Editing a minibinder against a DUF4280 domain-containing protein

Target, a DUF4280 domain-containing protein: MPQQVCMGAMMTCSFGVAPSSLVVLPVNRVTTNYMPDANIMDNKPLVNILPFGMCSSPANPAVAAATAAALGVLTPMPCTPATVAPWAPGSPTVMIANMPALNNTCTLNCMWGGVITFTQAGQVTVEVG

Starting binder: GPYGFQEVARAAAEAVIDLIENGDYDELKRLIRKQIRKFAGYLDMLREFSESIAEYLDEEDREAFLEVVEEVFAEQ

The two are predicted to dock like this:
């Protein structure tokens, strides 16, 4: 059963070297165990989605520039999460702050090619389909 | 921008505007502190990101945002 994602959920990126945790801004939010519940619009770069350490994607412009300076040797640079599209797919039935609720089976695409997925929802009590 | 940051910065600016206009400066400070931790010594790059965000803010919001950024960076 999919679990409701809340602030502090743990995530990984397919091009990131380290996990990151989701930030959910608490204004007008329903909470689970005192943590704000997330929706599919909690995708804002460097606000909701913090860096996954260093990034190895050649499509990341900083990585591309560093790699070129290194004569083609892939050179990682800090993650700059280019997450401008919403999380997908979101709950078909449950809304949080008027947007589909985010559960731990949802994925988020970074414009630099990374796929962001959850490893922990941040709570274990509430399930959201 | 030369690193493709403009689309990323515009998306981030939308959330920053909400924080500033709601007066949630404590939340904004906490967020910037988290950003600093996650950028692991690349603070010049984070500053450039912050300045890119500021370009999408009107003059008043920009001044408020950059003041908070400088305050938090000075804590380092």
């Amino acid at each position: 059963m999919p679990q409701q994602v809340c602030m502090g959920a743990m995530m990984t990126c397919s091009f990131g070297v380290a996990p990151s945790s989701l930030v959910v801004l608490p204004v007008n939010r329903v909470t689970t165990n005192y943590m704000p519940d997330a929706n599919i619009m909690d995708n804002k770069p460097l606000v909701n989605i913090l860096p996954f350490g260093m990034c190895s994607s050649p499509a990341n412009p900083a990585v591309a520039a560093a790699t070129a300076a290194a004569l083609g040797v892939l050179t990682p640079m800090p993650c700059t999460p280019a997450t401008v599209a919403p999380w997908a797919p979101g709950s078909p039935t449950v809304m949080i702050a008027n947007m589909p609720a985010l559960n731990n089976t949802c994925t988020l695409n970074c414009m630099w090619g990374g796929v962001i997925t959850f490893t922990q929802a941040g709570q274990v009590t509430v399930e959201v389909g | 921008g030369p690193y493709g940051f403009q689309e990323v910065a515009r998306a981030a600016a939308e959330a920053v505007i909400d924080l500033i206009e709601n007066g949630d400066y404590d939340e904004l400070k906490r967020l910037i502190r988290k950003q600093i931790r996650k950028f692991a010594g690349y603070l010049d790059m984070l500053r450039e990101f912050s300045e890119s965000i500021a370009e999408y803010l009107d003059e008043e919001d920009r001044e408020a945002f950059l003041e908070v950024v400088e305050e938090v960076f000075a804590e380092q």

Every structure and binding outcome here was predicted by computation, and none was measured.

1. The mutant p.Glu27Phe ranked higher than the starting binder and became the current lead. In binder helix 2, the glutamate had rested only against target Leu25, whereas the phenylalanine also reached Met7, Val23 and Pro26. This nonpolar loop surface probably suited an aromatic ring better than a carboxylate, which is costly to strip of water.

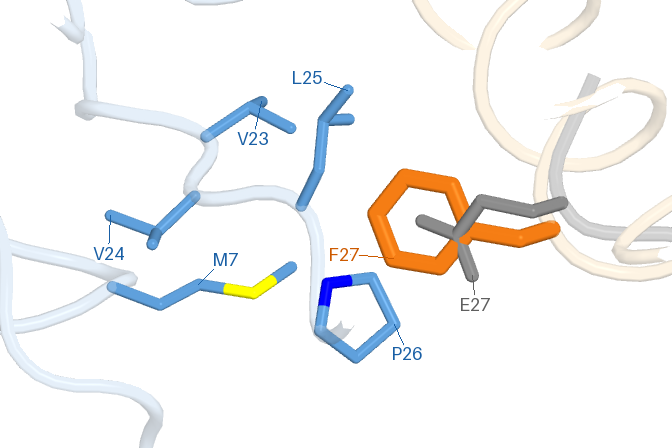
The edit p.Glu27Phe, with the old side chain in gray, the new in orange, and target Met7, Val23, Leu25 and Pro26 in blue. These views use one predicted model apiece and draw its polar contacts as dashes; the text goes by what most predictions agree on, which may be fewer bonds.

2. Combining p.Tyr3Thr, p.Gly4Ala, p.Val8Tyr and p.Phe27Val was predicted to impair binding severely. No reliable complex emerged, so the new contacts were unknown. Tyrosine may have crowded target Pro45 and Ala82, where binder Val8 had sat, and valine may have been too short to replace the ring at position 27.

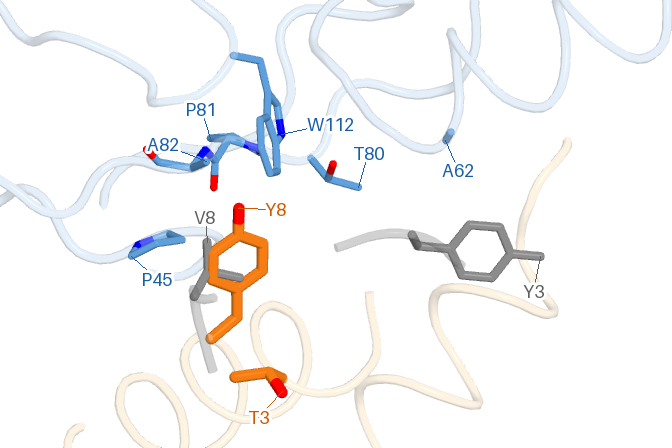
The edits p.Val8Tyr and p.Tyr3Thr near target Pro45, Ala62, Thr80 and Ala82.

3. With p.Glu7Asn, p.Leu31Met and p.Phe39Leu, the binder ranked far lower than the current lead. In helix 2, Leu39 kept target Pro51 but lost Leu46 and Pro78, while binder Met31 still met target Val47. In helix 1, Asn7 gave up close contact with target Met111 and Trp112. Either loss of packing could have contributed.

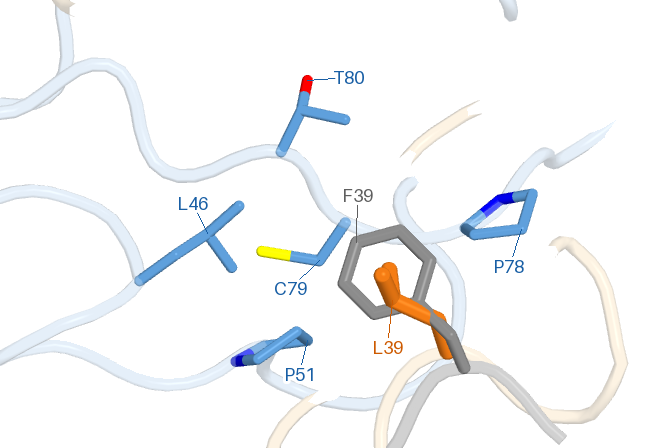
The edit p.Phe39Leu among target Leu46, Pro51 and Pro78.

4. The mutant carrying p.Tyr3Gln, p.Ala11Leu, p.Phe39Ala and p.Met45Gly underperformed badly in silico. Binder Leu11 reached target Lys44 and Val84, but binder Ala39 only grazed target Pro51, and positions 39 and 45 both let go of target Pro78. Removing large hydrophobic side chains from these prolines was a likely cost.

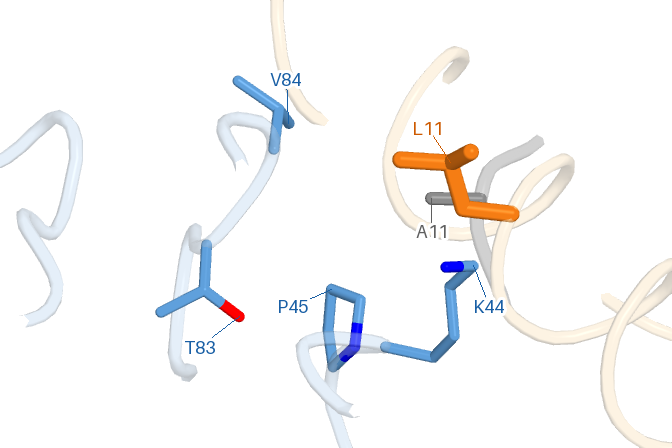
The edit p.Ala11Leu beside target Lys44, Pro45 and Val84.

5. Together, p.Tyr3Met, p.Glu7Arg and p.Ala15Lys ranked far lower, and the binder could not be placed with confidence. Its small Ala15, in helix 1, had fitted against target Lys44 and Val47. A lysine there might have caused both crowding and charge repulsion, though that edit was not tested alone.

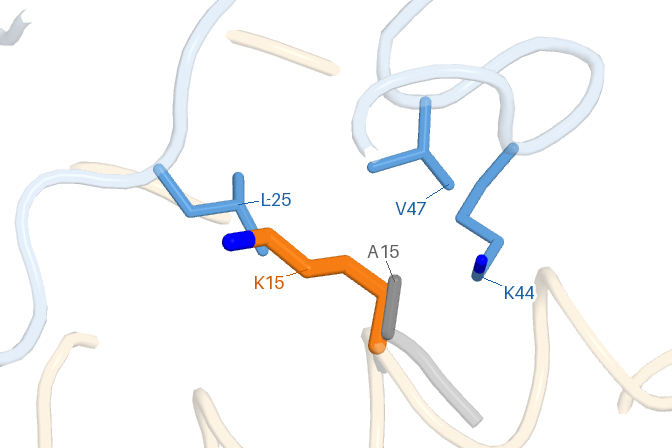
The edit p.Ala15Lys, laid onto the earlier design's pose, with target Leu25, Lys44 and Val47.

6. The edits p.Val8Leu, p.Leu31Trp and p.Phe49Val were predicted to impair binding greatly, leaving no trustworthy bound arrangement. Binder Leu31 had lain against target Val47, and binder Phe49 against target Leu46. The bulky tryptophan may not have fitted, but its effect could not be separated from the others.

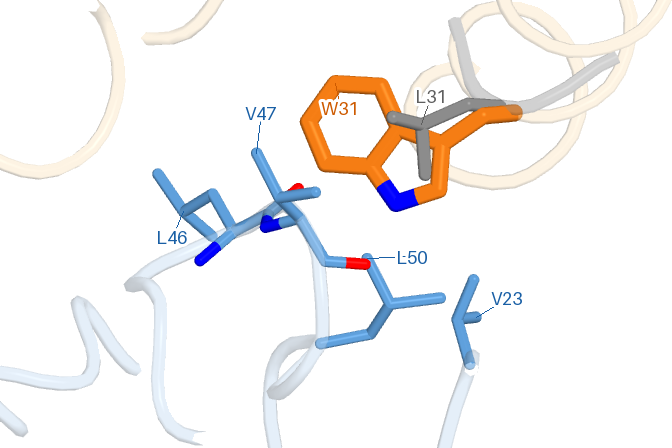
The edit p.Leu31Trp, overlaid on the earlier design's pose, with target Val23, Val47 and Leu50.

7. On its own, p.Val8Asp ranked far lower. In helix 1, valine had touched target Pro45 and Ala82, whereas aspartate kept only Pro45. Nearby binder residues also lost target Thr80, Met111 and Trp112. Placing a charge against a nonpolar surface probably unsettled this end of the helix.

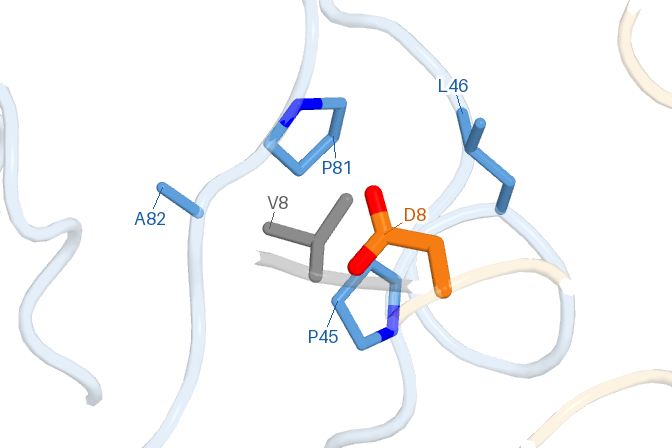
The edit p.Val8Asp near target Pro45, Leu46 and Ala82.

8. The mutant p.Ala11Val outperformed the current lead in silico and replaced it. Alanine in helix 1 had met only target Pro45, while valine added Lys44 and Val84. Binder Ala12 also gained target Pro45, and binder Phe39 gained target Thr80, although a contact with target Trp112 was lost. The benefit may have come from the branched side chain, the shifts around it, or both.

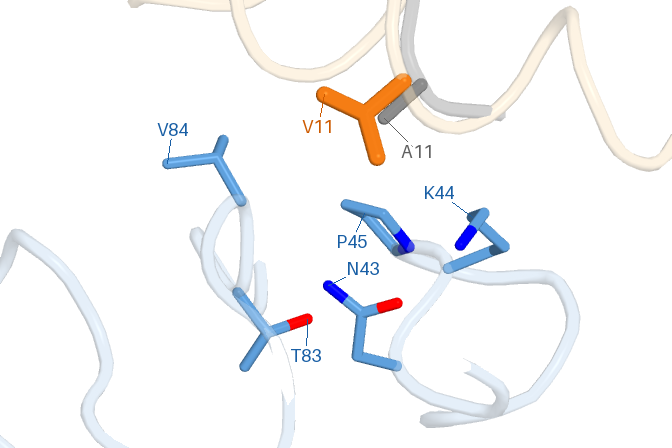
The edit p.Ala11Val beside target Lys44, Pro45 and Val84.

9. Introducing p.Asp18Glu, p.Gln35Leu and p.Phe49Thr was predicted to improve binding, and all three were carried forward. The longer binder Glu18 reached target Leu25. In helix 2, position 35 traded a hydrogen bond to the backbone of target Leu46 for nonpolar contact with Leu46 and Pro51. These gains apparently outweighed the loosening of binder positions 39 and 49 from target Leu46.

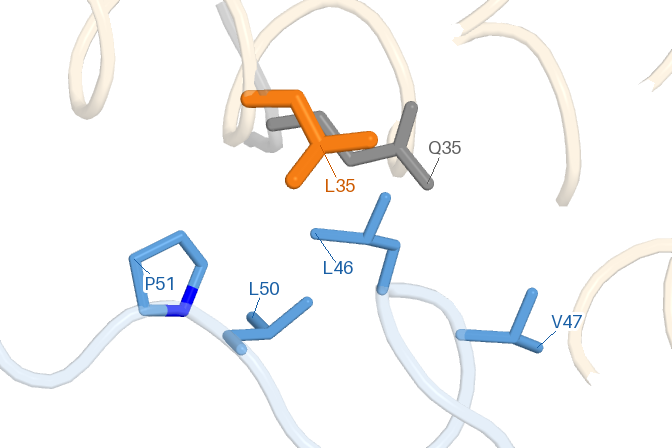
The edit p.Gln35Leu among target Leu46, Val47, Leu50 and Pro51.

10. The helix 1 edits p.Val8Leu, p.Val11Thr and p.Leu19Met ranked about level with the current lead and were not kept. Binder Leu8 added target Thr80, binder Met19 added target Val47, and threonine preserved the contacts of the similarly shaped valine. Binder Glu14 also formed a salt bridge with target Lys44. Extra contacts thus did not guarantee a higher rank.

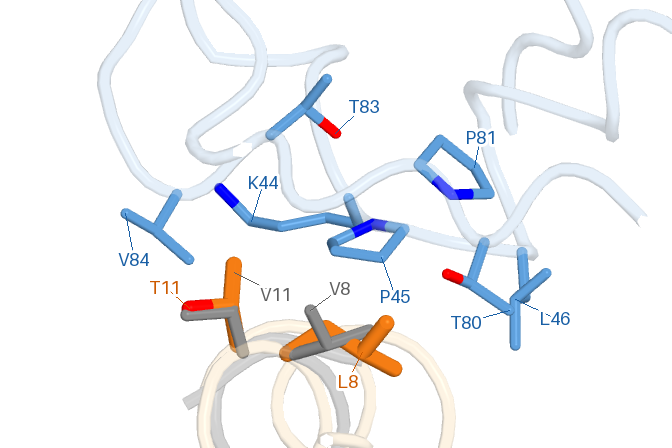
The edits p.Val8Leu and p.Val11Thr with target Lys44, Pro45, Thr80 and Val84.

11. With p.Gly4Pro, p.Glu7Arg and p.Asp24Asn, predicted binding was essentially unchanged, and the current lead stayed. Binder Pro4 settled against target Trp112, and binder Arg7 reached target Met111 as well as Val84. Loop position 24 still only brushed target Val27. Added contact near the start of helix 1 seemed to offer little.

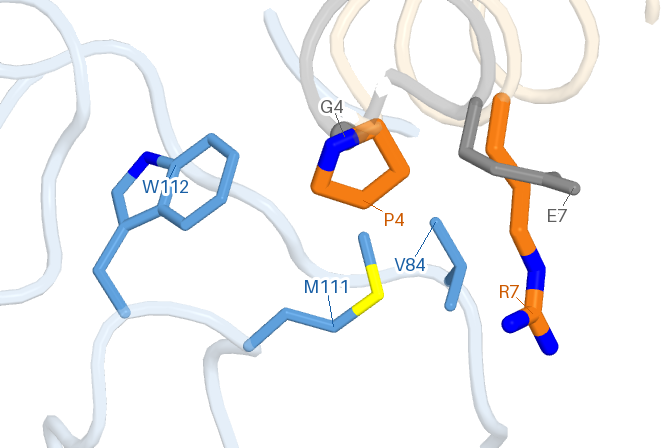
The edits p.Glu7Arg and p.Gly4Pro near target Val84, Met111 and Trp112.

12. The mutant bearing p.Glu7Tyr, p.Asn22Leu, p.Leu31Phe and p.Tyr42Arg underperformed heavily in silico, with no dependable placement on the target. Binder loop residue Tyr42 had covered target Met54, Met77 and Pro78, a greasy patch that arginine might suit poorly. A rigid ring at position 31 could also have crowded target Val47.

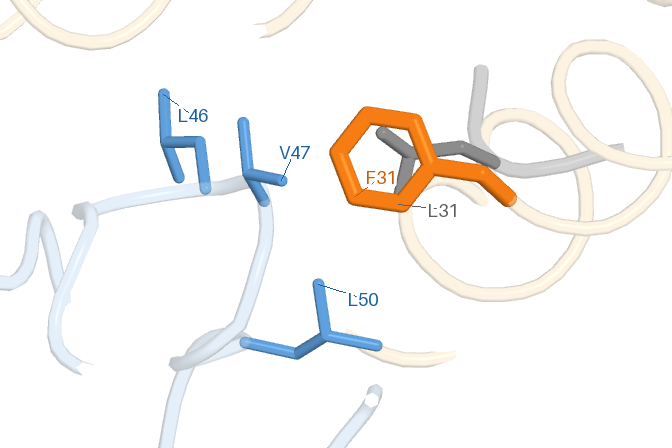
The edit p.Leu31Phe beside target Leu46, Val47 and Leu50.

13. The lone edit p.Lys34Arg left the ranking about the same and was set aside. In helix 2, lysine had skimmed target Leu50, whereas arginine lay against it and hydrogen-bonded to target Ser21. The swap preserved the positive charge, and the new bond may have done little more than replace one to water.

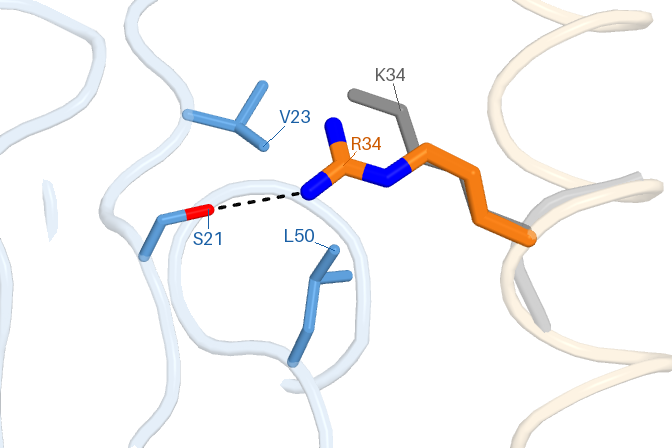
The edit p.Lys34Arg with target Ser21, Val23 and Leu50.

14. Reversing a charge with p.Glu60Lys made no appreciable difference in silico, so the current lead stood. Neither side chain at this helix 4 position made lasting contact with the target, which probably explained the tolerance.

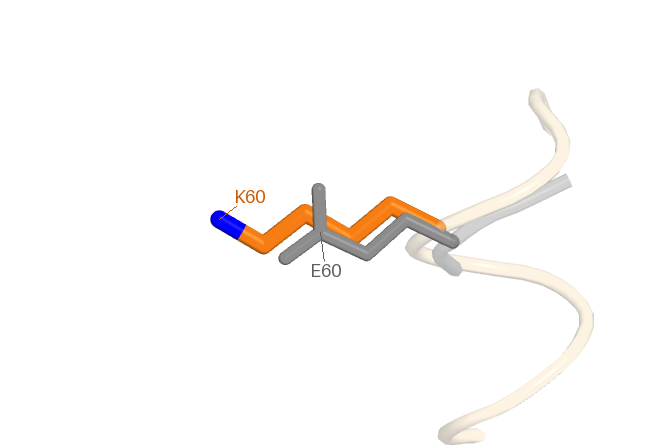
The edit p.Glu60Lys, with no target residue close enough to be drawn.

15. The combination of p.Gly4Ile, p.Lys34Glu, p.Leu35Asp and p.Phe39Asn ranked far lower. Binder Asp35 lost target Leu46, and binder Asn39 lost target Pro51 and Thr80. Turning this hydrophobic face of helix 2 polar was the likely problem, and new packing of binder Ile4 against target Met111 and Trp112 did not rescue it.

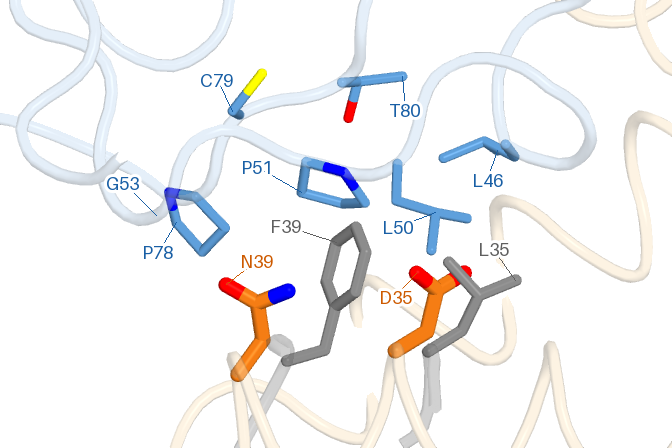
The edits p.Phe39Asn and p.Leu35Asp among target Leu46, Pro51, Pro78 and Thr80.

16. Making p.Leu19Asp, p.Leu31Phe, p.Leu35Phe and p.Lys38Met together was predicted to impair binding sharply, and the modelled complex was too uncertain to read. The three binder leucines had covered target Leu25, Val47, Leu46 and Pro51. A charge beside target Leu25, or larger rings on adjacent turns of helix 2, could have spoiled that fit.

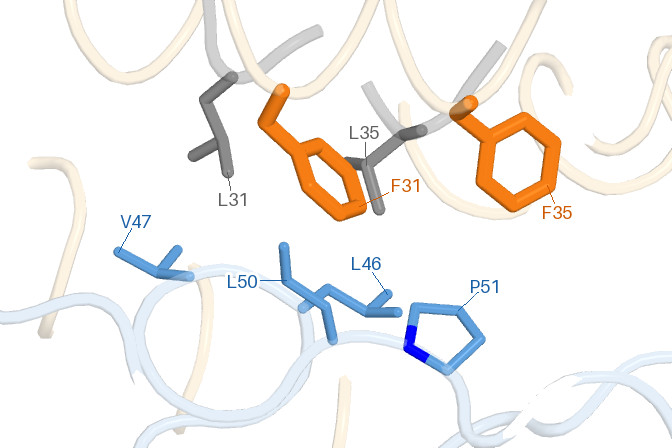
The edits p.Leu31Phe and p.Leu35Phe, laid onto the earlier design's pose, with target Leu46, Val47, Leu50 and Pro51.

17. The mutant p.Val11Gly ranked roughly even with the current lead and was not adopted. Glycine lost target Val84 and only grazed Lys44 and Pro45. Other contacts may have compensated, including binder Val8 with target Leu46 and a salt bridge from binder Glu14 to target Lys44. The contacts did not fully explain why valine beat alanine yet only matched glycine.

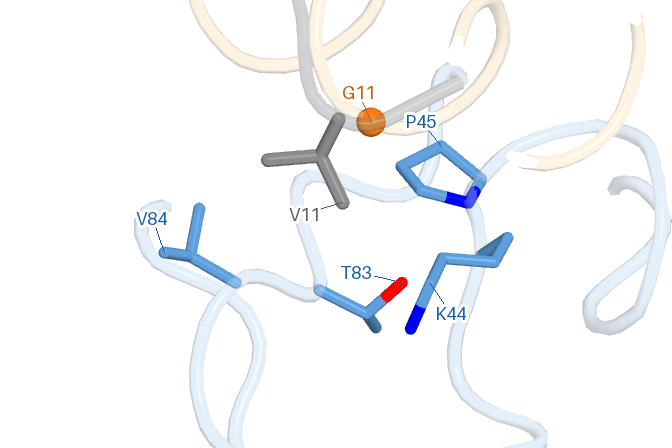
The edit p.Val11Gly beside target Lys44, Pro45 and Val84.

18. With p.Val8Met, p.Ala15Gly, p.Asp24Glu and p.Lys34Arg, the mutant ranked higher, and all four edits were kept. Binder Met8 retained target Pro45 and Ala82, while binder Gly15 and Glu24 made only glancing contacts. Binder Arg34 again bonded to target Ser21, though that edit alone had been neutral. Binder Glu14 paired with target Lys44, and binder Leu31 gained target Leu50. Several small adjustments may have added up, and no single edit could be credited.

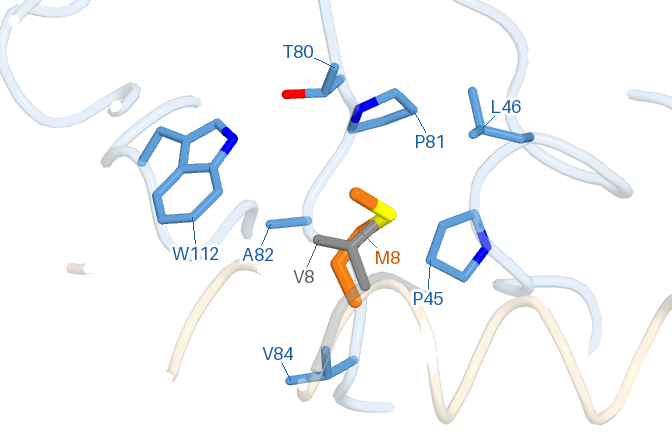
The edit p.Val8Met near target Pro45, Leu46 and Ala82.

Mutant 18 was the best overall, ranking far higher than the starting binder, with a confidently predicted interface. It carried p.Val8Met, p.Ala11Val, p.Ala15Gly, p.Asp18Glu, p.Asp24Glu, p.Glu27Phe, p.Lys34Arg, p.Gln35Leu and p.Phe49Thr.

Final binder: GPYGFQEMARVAAEGVIELIENGEYDFLKRLIRRLIRKFAGYLDMLRETSESIAEYLDEEDREAFLEVVEEVFAEQ

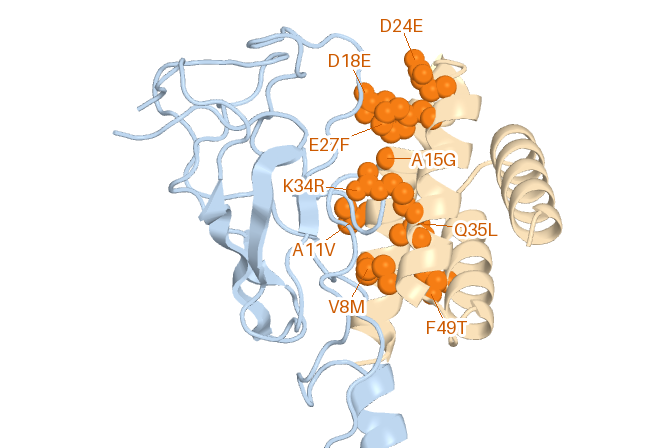
The whole final complex, with the target in pale blue, the binder in pale orange and the side chains that differ from the start as orange spheres.

The predictions favored a binder that laid hydrophobic side chains across the target's nonpolar, proline-rich loops. In helix 2, that meant phenylalanine at 27 against target Met7, Val23, Leu25 and Pro26, leucines at 31 and 35 against target Leu46, Val47, Leu50 and Pro51, and phenylalanine at 39 spanning target Pro51 and Pro78. Binder Tyr42 and Met45 completed the cover around target Pro78. Of these positions, only 27 was tested alone.

In helix 1, the predictions favored a nonpolar, nonaromatic residue at 8, facing target Pro45 and Ala82, and a small one at 15. Valine improved on alanine at 11, although threonine and glycine were tolerated there. Polar links from binder Glu14 to target Lys44 and from binder Arg34 to target Ser21 featured in the best design, but each also appeared without any gain.

The clearest thing to avoid was aspartate at binder position 8. Mutants with several edits also argued, less directly, against aromatic bulk at 31, smaller or polar residues at 39, and charges at 15, 19, 35 or 42.